Target, a DUF2577 domain-containing protein from Bacillales: MGKPNQKVVTHGVQALGLPPVVMNLFFRKAESFLPKHEFLVFEPQGNQVVIGDGDGKQLDTMQMTLPEKVWVKTDDYGDRLVITALLPREY

Starting antibody Fv, with heavy (HC) and light (LC) chains each numbered sequentially: VH: QVQLQQWGAGLLKPSETLSLTCAVYGGSDGDYVYSWIRQPPGKGLEWIGEILENGGGFYNPSLKSRVTMSVDTSKNQFSLKVSSVTAADTAVYFCARYTIEDIVETVWGKGTTVTVSS VL: QSVLTQPPSASGTPGQRVSISCSGSSSDVGIDYVWWYQQLPGTAPKLLIFFNDERPSGVPDRFSGSKSGTSASLAISGLRSEDEADYYCAAVDLNSLYWVFGTGTKVTVL

The two are predicted to dock like this:
């Protein structure tokens, strides 16, 4: 009944070679922190990824490898949410 | 209401190239992932790989050197090639499609039996 | 290498509850989310459960999934003769980033 959120993966994040399901998992994690956290940092730390708020607070972890840091940003367009996975250098 | 129809040669000799095609109809626009999975006789499922509409592919490491996948969005078709086949490649091959936005929408083809003679 | 282990078989009588476990075979397998598929003889697999416990539209609520730590479970309540099938879990091996299917469980309805 509700509208699905729109998800966007930038060219830079696509180039990391992550399987599509991993990207979907990142988006599901991002949705679980809405509306309080509209910006998340997925930071690789060895064999895990630490999900933070960008201001030093750890929110969650995932037991996986990630080649480099990925940002997930949610923008409210009124009629839909757009959730974008991007690299810091693409901001 | 979305259906996948698959076809390709079902009987191959060792060293030949397996080539299968899967067509999608009844569907809508979206960000789709196109996958191939196989099942040897009497055995479990083995993921072969998957490909995005932009051509980016993800492959089972044990098969990666022999596998090529492609997508032709103008025809709503995607394809699998497996080179240098042996009897170990005998299996039912399934195509499947799902969406990055909502993985719930996985649709499978009916399967194509491929036999590699000895 | 990465393996998702399931019991090879499970059985029950009509109306009973059957549970199928799925677990990683090594400490290197990170299982955050599990998918479950049903495969009737001679057919393609059908998605029953995604993201541990969510059901696609059209899947009866007598199918349920759960996850605790590194182990996942599919439960079939109110077992029916049409539930006789093979069941596979699936997950992404988060260390190597590829799909792995479980070893499969044959469910027999007695």
């Amino acid at each position: 009944m509700g509208k699905p959120n729109q998800k966007v993966v930038t060219h830079g994040v696509q180039a990391l070679g992550l399987p599509p399901v991993v990207m979907n998992l990142f988006f599901r994690k991002a949705e679980s922190f809405l509306p309080k956290h509209e910006f998340l940092v997925f930071e690789p730390q060895g064999n895990q990824v630490v999900i933070g708020d960008g201001d030093g607070k750890q929110l969650d972890t995932m037991q996986m490898t990630l080649p480099e840091k990925v940002w997930v940003k949610t923008d409210d367009y009124g009629d839909r949410l757009v959730i974008t996975a991007l690299l810091p250098r693409e901001y | 209401q979305v259906q996948l129809q698959q076809w390709g040669a079902g009987l191959l000799k060792p060293s030949e190239t397996l080539s299968l095609t899967c067509a999608v109809y009844g569907g809508s626009d979206g960000d789709y992932v196109y996958s191939w999975i196989r099942q040897p006789p009497g055995k479990g499922l083995e993921w072969i790989g998957e490909i995005l509409e932009n051509g980016g592919g993800f492959y089972n490491p044990s098969l990666k050197s022999r596998v090529t996948m492609s997508v032709d969005t103008s025809k709503n078709q995607f394809s699998l090639k497996v080179s240098s086949v042996t009897a170990a490649d005998t299996a039912v091959y399934f195509c499947a499609r799902y969406t990055i936005e909502d993985i719930v929408e996985t649709v499978w083809g009916k399967g194509t039996t491929v036999t590699v003679s000895s | 290498q990465s393996v998702l282990t399931q019991p090879p078989s499970a059985s029950g009588t009509p109306g009973q509850r059957v549970s199928i476990s799925c677990s990683g075979s090594s400490s290197d397998v990170g299982i955050d989310y599990v998918w479950w598929y049903q495969q009737l003889p001679g057919t393609a697999p059908k998605l029953l459960i995604f993201f541990n416990d969510e059901r696609p539209s059209g899947v009866p609520d007598r199918f349920s999934g759960s996850k605790s730590g590194t182990s996942a479970s599919l439960a079939i309540s109110g077992l029916r003769s049409e539930d006789e099938a093979d069941y596979y879990c699936a997950a992404v091996d988060l260390n190597s980033l590829y799909w792995v299917f479980g070893t499969g469980t044959k469910v027999t309805v007695l």

All structures and outcomes came from computational predictions, and nothing was measured at the bench.

## Step 1

HC V33T + HC T99G + LC F51L underperformed the starting design in silico. HC Val33 had rested against target Pro20, a contact that the more polar threonine did not hold, and HC Tyr98 also left that proline. In CDR-L2, leucine kept the phenylalanine's contact with target Arg28 but not Asn24. HC position 99 had no stable contact either way. Thinner packing around target Pro20 may have mattered, but the mutations could not be separated.

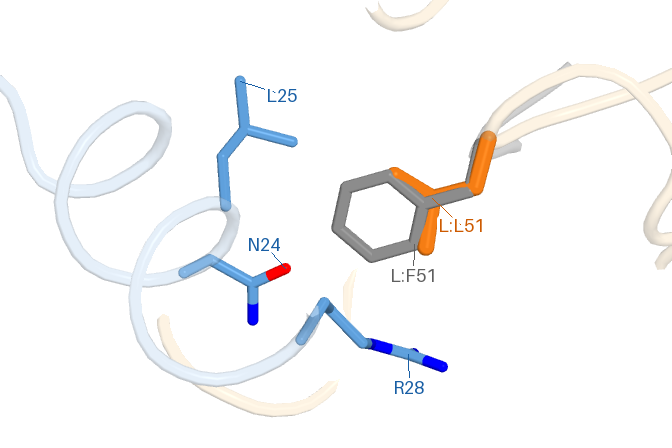
LC F51L, with the old side chain in gray, the new one in orange, and target Asn24, Leu25 and Arg28 in blue. These views use one predicted model apiece and draw its polar contacts as dashes; some don't hold up in repeat predictions, and the text doesn't count them.

## Step 2

Predicted affinity decreased with LC D32Y. The CDR-L1 aspartate had only grazed target Met62 and Gln63, whereas tyrosine lay against Gln63, and LC Phe50 picked up target Arg28. These added contacts did not explain the decline.

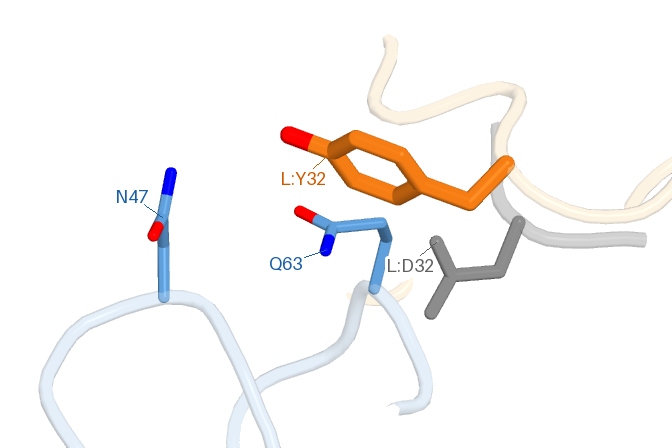
LC D32Y near target Asn47 and Gln63, with the old binder laid onto the new pose.

## Step 3

LC D32R + LC N95S underperformed in silico. Arginine lost the aspartate's faint contact with target Met62 and Gln63, and serine in CDR-L3 lost the asparagine's with target Asn47 and Thr65. HC Glu101 gained a backbone hydrogen bond to target Asn24. Such small changes left the cause unclear.

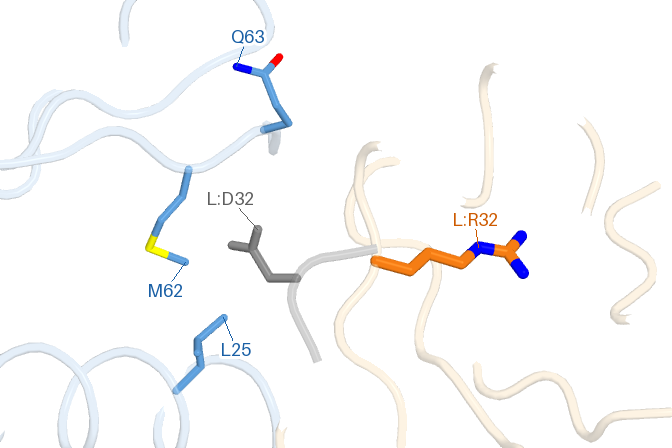
LC D32R with target Leu25, Met62 and Gln63.

## Step 4

With HC N54A + HC F58I + HC E101D, predicted affinity decreased. HC Phe58 in CDR-H2 had covered target Gly17, Leu18, Pro19 and Pro20, but isoleucine reached only Pro19. HC Ile100 also lost its packing against target Pro20. HC position 54 stayed out of contact, and position 101 still met target Lys7. A flat ring probably suited this stretch better than a branched side chain, although that mutation was not tested alone.

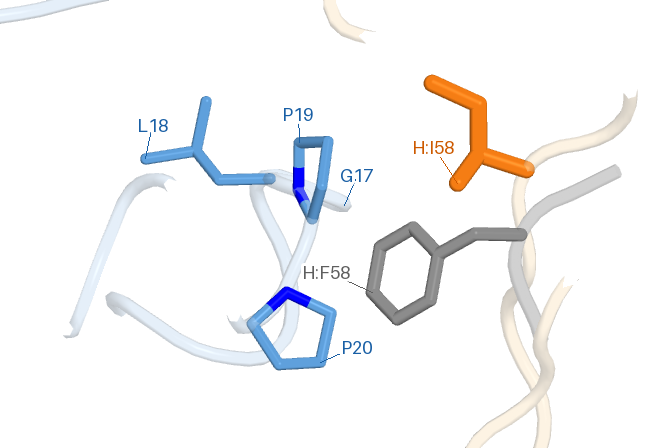
HC F58I beside target Gly17, Leu18, Pro19 and Pro20.

## Step 5

LC L97F left predicted affinity about the same. In CDR-L3, leucine had contacted only target Pro19, while the larger ring spread across the hydrophobic patch of Leu18, Pro19, Val22 and Met64. HC Ile100 gained packing against target Asn24, and HC Tyr98 lost target Pro20. The broader coverage brought no clear benefit, so the starting design remained the running best.

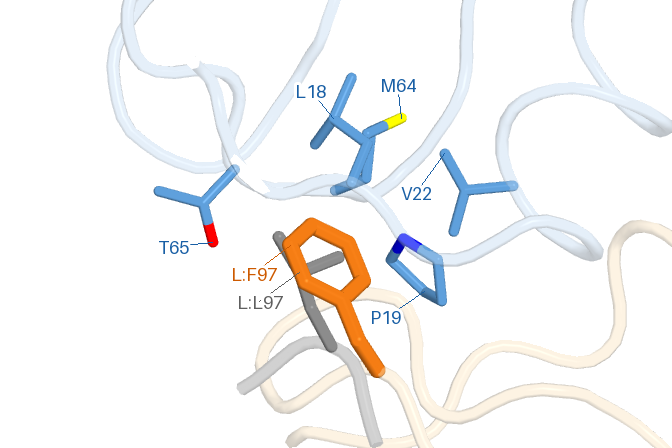
LC L97F among target Leu18, Pro19, Val22 and Met64.

## Step 6

HC E50T + HC E101S + LC L97R underperformed by a wide margin in silico. The original residues had contacted target Pro20, Lys7 and Pro19, respectively, but the mutant could not be placed reliably on the target. Putting a charge beside a hydrophobic patch and removing HC Glu50 were both plausible causes.

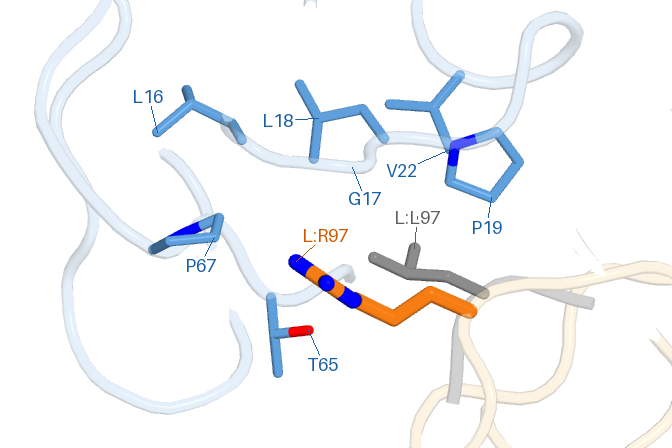
LC L97R with target Leu18, Pro19, Val22 and Thr65.

## Step 7

Predicted affinity decreased sharply with HC E50R + LC L97F. The modelled complex was too uncertain for its contacts to be read. Since LC L97F alone had been neutral, suspicion fell on HC position 50 in CDR-H2, where glutamate had sat against target Pro20. A longer side chain of opposite charge may have disrupted that part of the binding surface.

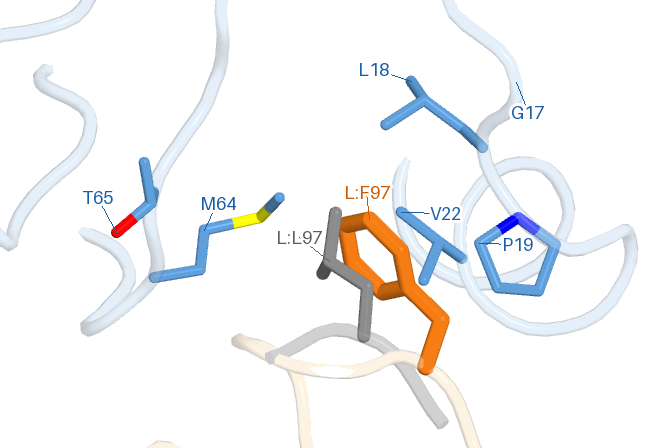
LC L97F with target Gly17, Leu18, Pro19, Val22 and Met64.

## Step 8

HC I100V + LC L97F outperformed the starting design in silico and became the running best. LC Phe97 again covered target Leu18, Pro19, Val22 and Met64. In CDR-H3, isoleucine had contacted target Pro20 and made a backbone hydrogen bond to Asn24, whereas valine only brushed them. LC Asn95 gained hydrogen bonding to target Thr65, including its backbone, while HC Tyr98 and HC Glu101 lost target Pro20 and Lys7.

Comparison with step 5 showed that HC I100V made the difference in this background. The smaller side chain may have let CDR-L3 settle more closely against the target.

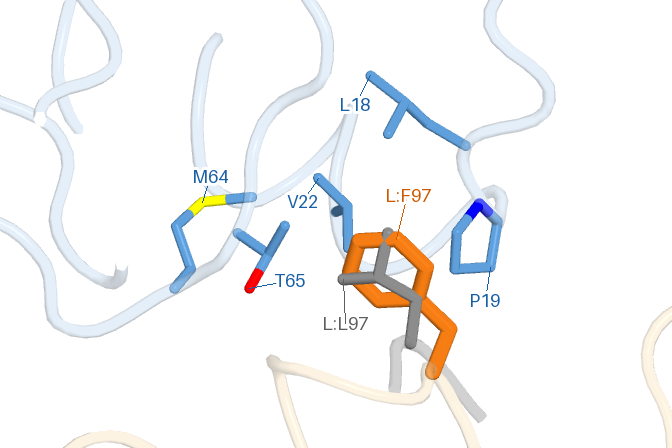
LC L97F beside target Leu18, Pro19, Val22, Met64 and Thr65.

## Step 9

LC Y33R + LC L94Y caused a large decrease in predicted affinity. In the running best, LC Tyr33 lay against target Leu25 and hydrogen-bonded to Lys29. LC Leu94 contacted target Leu25 and Met64 and paired its backbone with that of Thr65. Neither replacement held a stable contact, and the binder shifted, pulling HC Ile103 and LC Trp35 off target Val21 and HC Phe58 off target Gly17. Arginine may have been repelled by target Lys29, or tyrosine may have been too bulky for the leucine's site.

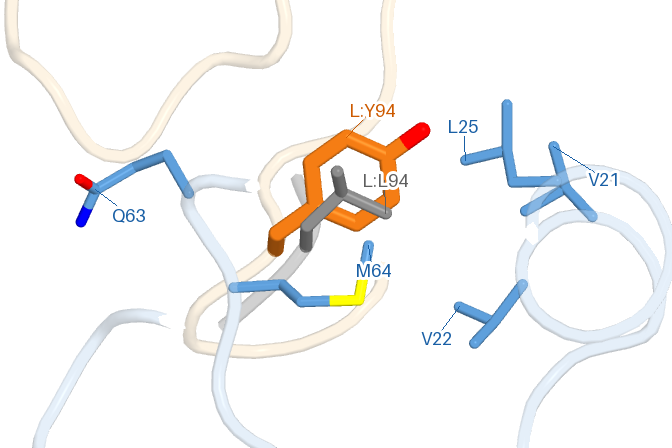
LC L94Y with target Val21, Val22, Leu25, Gln63 and Met64.

## Step 10

Predicted affinity increased with LC N95L, and the mutation was carried forward. Asparagine had offered only hydrogen bonding to target Thr65. Leucine made a backbone hydrogen bond there and also nestled against target Asn47 and Met64. HC Val100 closed onto target Pro20, while LC Phe97 lost target Met64. Nonpolar packing at this CDR-L3 position appeared to be worth more than an amide, which must shed water to form its bonds.

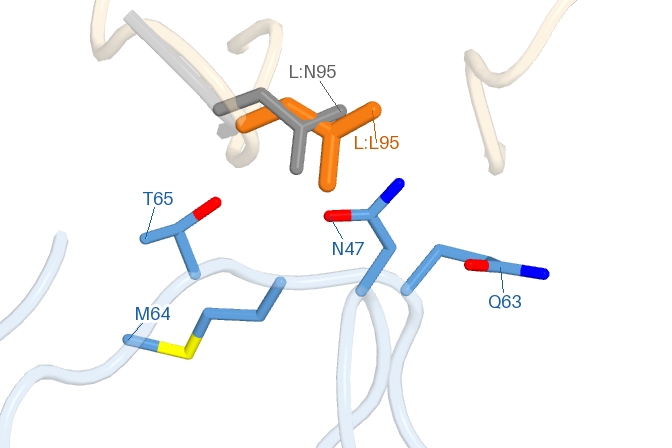
LC N95L among target Asn47, Gln63, Met64 and Thr65.

## Step 11

LC W99Y underperformed the running best in silico. Both aromatic residues contacted target Val21 from CDR-L3, and LC Phe97 regained target Met64, so the contacts offered no explanation. The larger indole may have filled the space around the valine more completely.

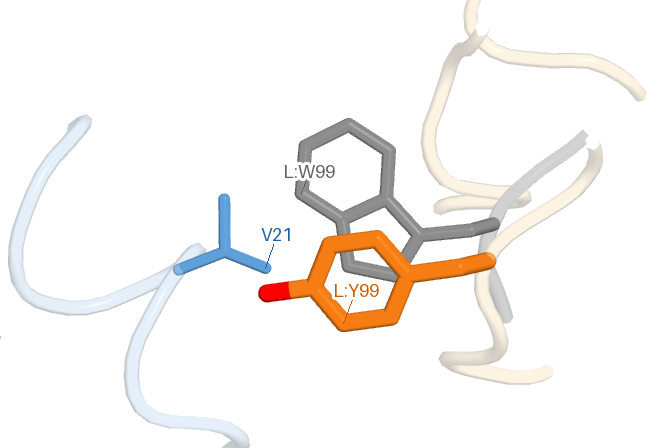
LC W99Y next to target Val21.

## Step 12

With LC E54D + LC L94I, predicted affinity decreased steeply. The shorter aspartate in CDR-L2 lost the salt bridge to target Arg28. Isoleucine kept target Met64 but exchanged Val22 for Gln63 and lost the backbone pairing with Thr65. Neighbouring LC Leu95 came away from target Asn47, Met64 and Thr65, although HC Glu101 regained target Lys7. Isoleucine branches close to the backbone and may have distorted CDR-L3, but its share of the loss was not isolated.

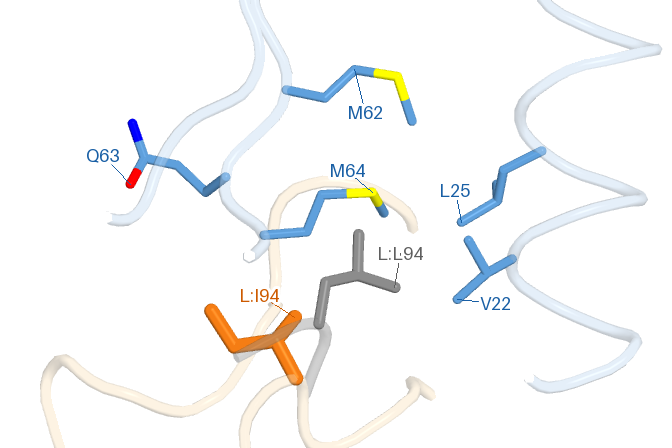
LC L94I with target Val22, Leu25, Gln63 and Met64.

## Step 13

HC L52V + LC D32Y roughly matched the running best in silico and was not kept. Valine preserved the CDR-H2 leucine's contact with target Pro20. Where aspartate had skimmed target Met62, tyrosine lay against Met62 and Gln63 and hydrogen-bonded to the Gln63 backbone. That gain may have been offset as LC Phe51 lost target Leu25 and LC Trp99 lost target Val21.

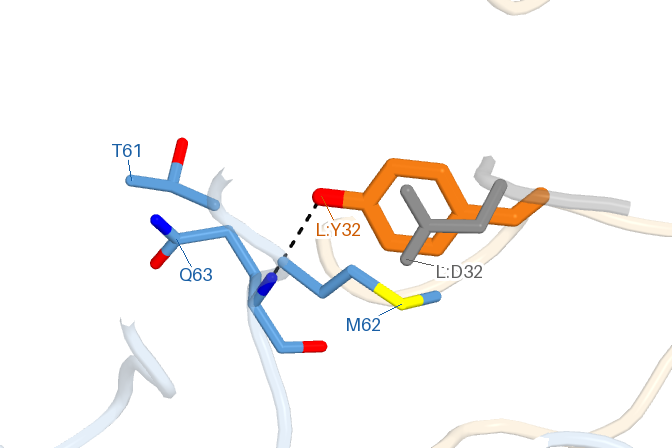
LC D32Y beside target Thr61, Met62 and Gln63.

## Step 14

Predicted affinity was essentially unchanged by HC F58H, so phenylalanine stayed. Histidine retained target Pro19 and traded contact with Leu18 for a hydrogen bond to the Gly17 backbone. LC Phe51 and LC Leu95 added packing against target Asn24 and Thr65, respectively. A smaller, polar ring seemed an even exchange here.

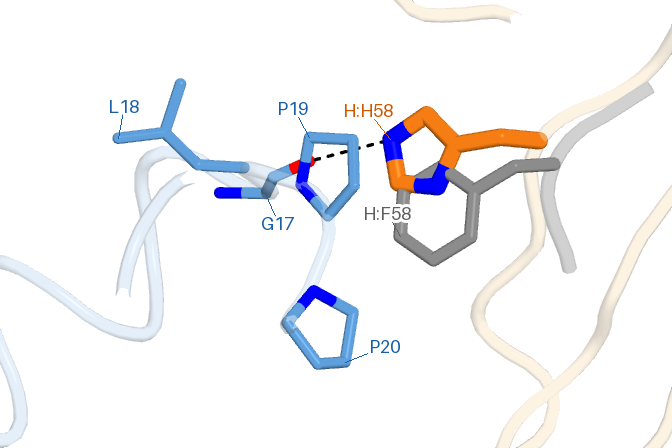
HC F58H with target Gly17, Leu18, Pro19 and Pro20.

## Step 15

HC F58W + LC E54Q performed on a par with the running best in silico and was set aside. Tryptophan widened the contact from target Leu18 and Pro19 to the whole Gly17–Pro20 stretch and hydrogen-bonded to the Gly17 backbone. Uncharged glutamine gave up the salt bridge and scarcely reached target Arg28. LC Leu95 and LC Phe97 gained packing against target Thr65 and Met64, while HC Leu52 and HC Val100 left target Pro20. Gains and losses may have cancelled, or neither mutation mattered much.

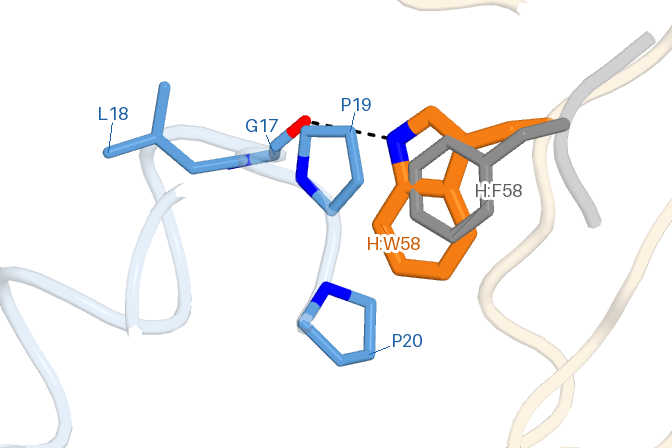
HC F58W alongside target Gly17, Leu18, Pro19 and Pro20.

## Step 16

LC V29S + LC Y33F increased predicted affinity, and both CDR-L1 mutations joined the running best. Phenylalanine kept the tyrosine's contact with target Leu25 and added Arg28. Serine lightly touched target Gln63, where valine had made no stable contact, and LC Leu95 also reached that glutamine. The ring at LC position 33 evidently did not need its hydroxyl, though either mutation could have supplied the gain.

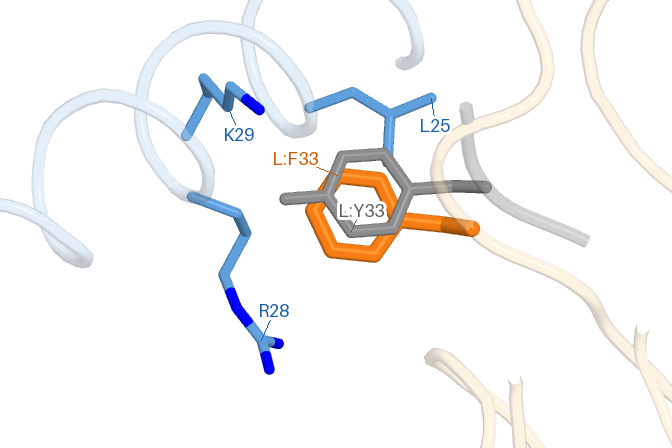
LC Y33F with target Leu25, Arg28 and Lys29.

## Step 17

HC I103L + LC G30K + LC F51L outperformed the running best in silico and was adopted. In CDR-H3, leucine kept target Val21 and Asn24 and extended to Leu25. In CDR-L1, glycine had only grazed target Gln63, whereas lysine formed a salt bridge with Asp60 and a hydrogen bond to the Thr61 backbone, despite lying near the like charge of target Lys29. LC Leu51 kept target Arg28 but lost Leu25. The new polar bonds and the added helix packing from CDR-H3 plausibly outweighed those costs, but no single mutation could be credited.

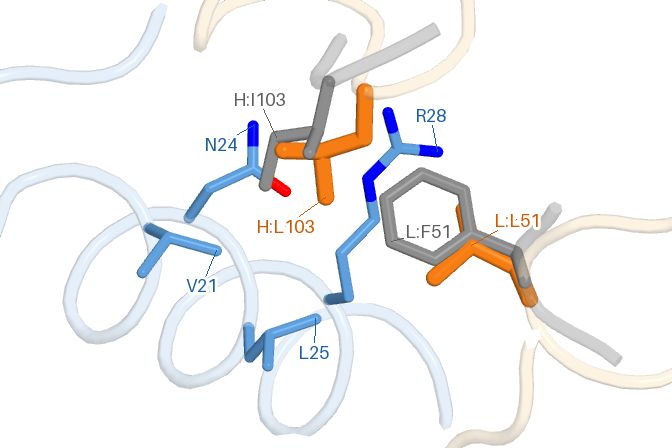
HC I103L and LC F51L with target Val21, Asn24, Leu25 and Arg28.

## Overall best

The design from step 17 was the best overall and far outperformed the start in silico. It carried HC I100V + I103L and LC V29S + G30K + Y33F + F51L + N95L + L97F, and its interface was predicted with confidence.

Final design: VH: QVQLQQWGAGLLKPSETLSLTCAVYGGSDGDYVYSWIRQPPGKGLEWIGEILENGGGFYNPSLKSRVTMSVDTSKNQFSLKVSSVTAADTAVYFCARYTVEDLVETVWGKGTTVTVSS VL: QSVLTQPPSASGTPGQRVSISCSGSSSDSKIDFVWWYQQLPGTAPKLLIFLNDERPSGVPDRFSGSKSGTSASLAISGLRSEDEADYYCAAVDLLSFYWVFGTGTKVTVL

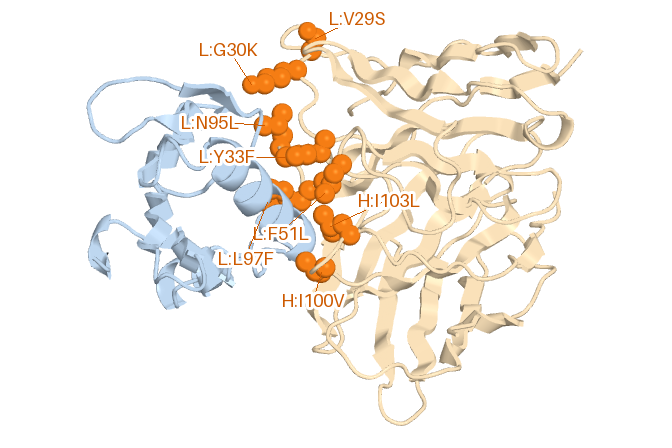
The whole final complex, with the target in pale blue, the binder in pale orange, and side chains that differ from the start as orange spheres.

## What the predictions favored

The predictions favored a largely hydrophobic surface over the target's Leu18–Leu25 stretch and the loop around Met64. CDR-L3 carried much of it. LC Leu94 and Leu95 combined nonpolar packing with backbone hydrogen bonds to target Thr65, LC Phe97 covered target Leu18, Pro19 and Val22, and LC Trp99 met target Val21. The cleanest evidence, from single mutations, supported leucine over asparagine at LC 95 and tryptophan over tyrosine at LC 99.

Along the target helix, the favored design used aliphatic side chains at HC 52, 100 and 103, with valine at HC 100 paying off alongside LC Phe97. Aromatic LC Phe33 and Trp35 lay against target Leu25. HC 58 appeared to suit a ring beside target Pro19, with phenylalanine, histidine and tryptophan all tolerated. Complementary charges completed the interface, pairing LC Lys30 with target Asp60 and LC Asp32 with target Lys29.

The predictions most strongly disfavored designs that replaced HC Glu50 or LC Leu94, including those with arginine at LC 33 or 97, although all of these involved combined mutations. Replacing LC Asp32 never brought an improvement, and extra contacts from a larger side chain did not reliably increase predicted affinity.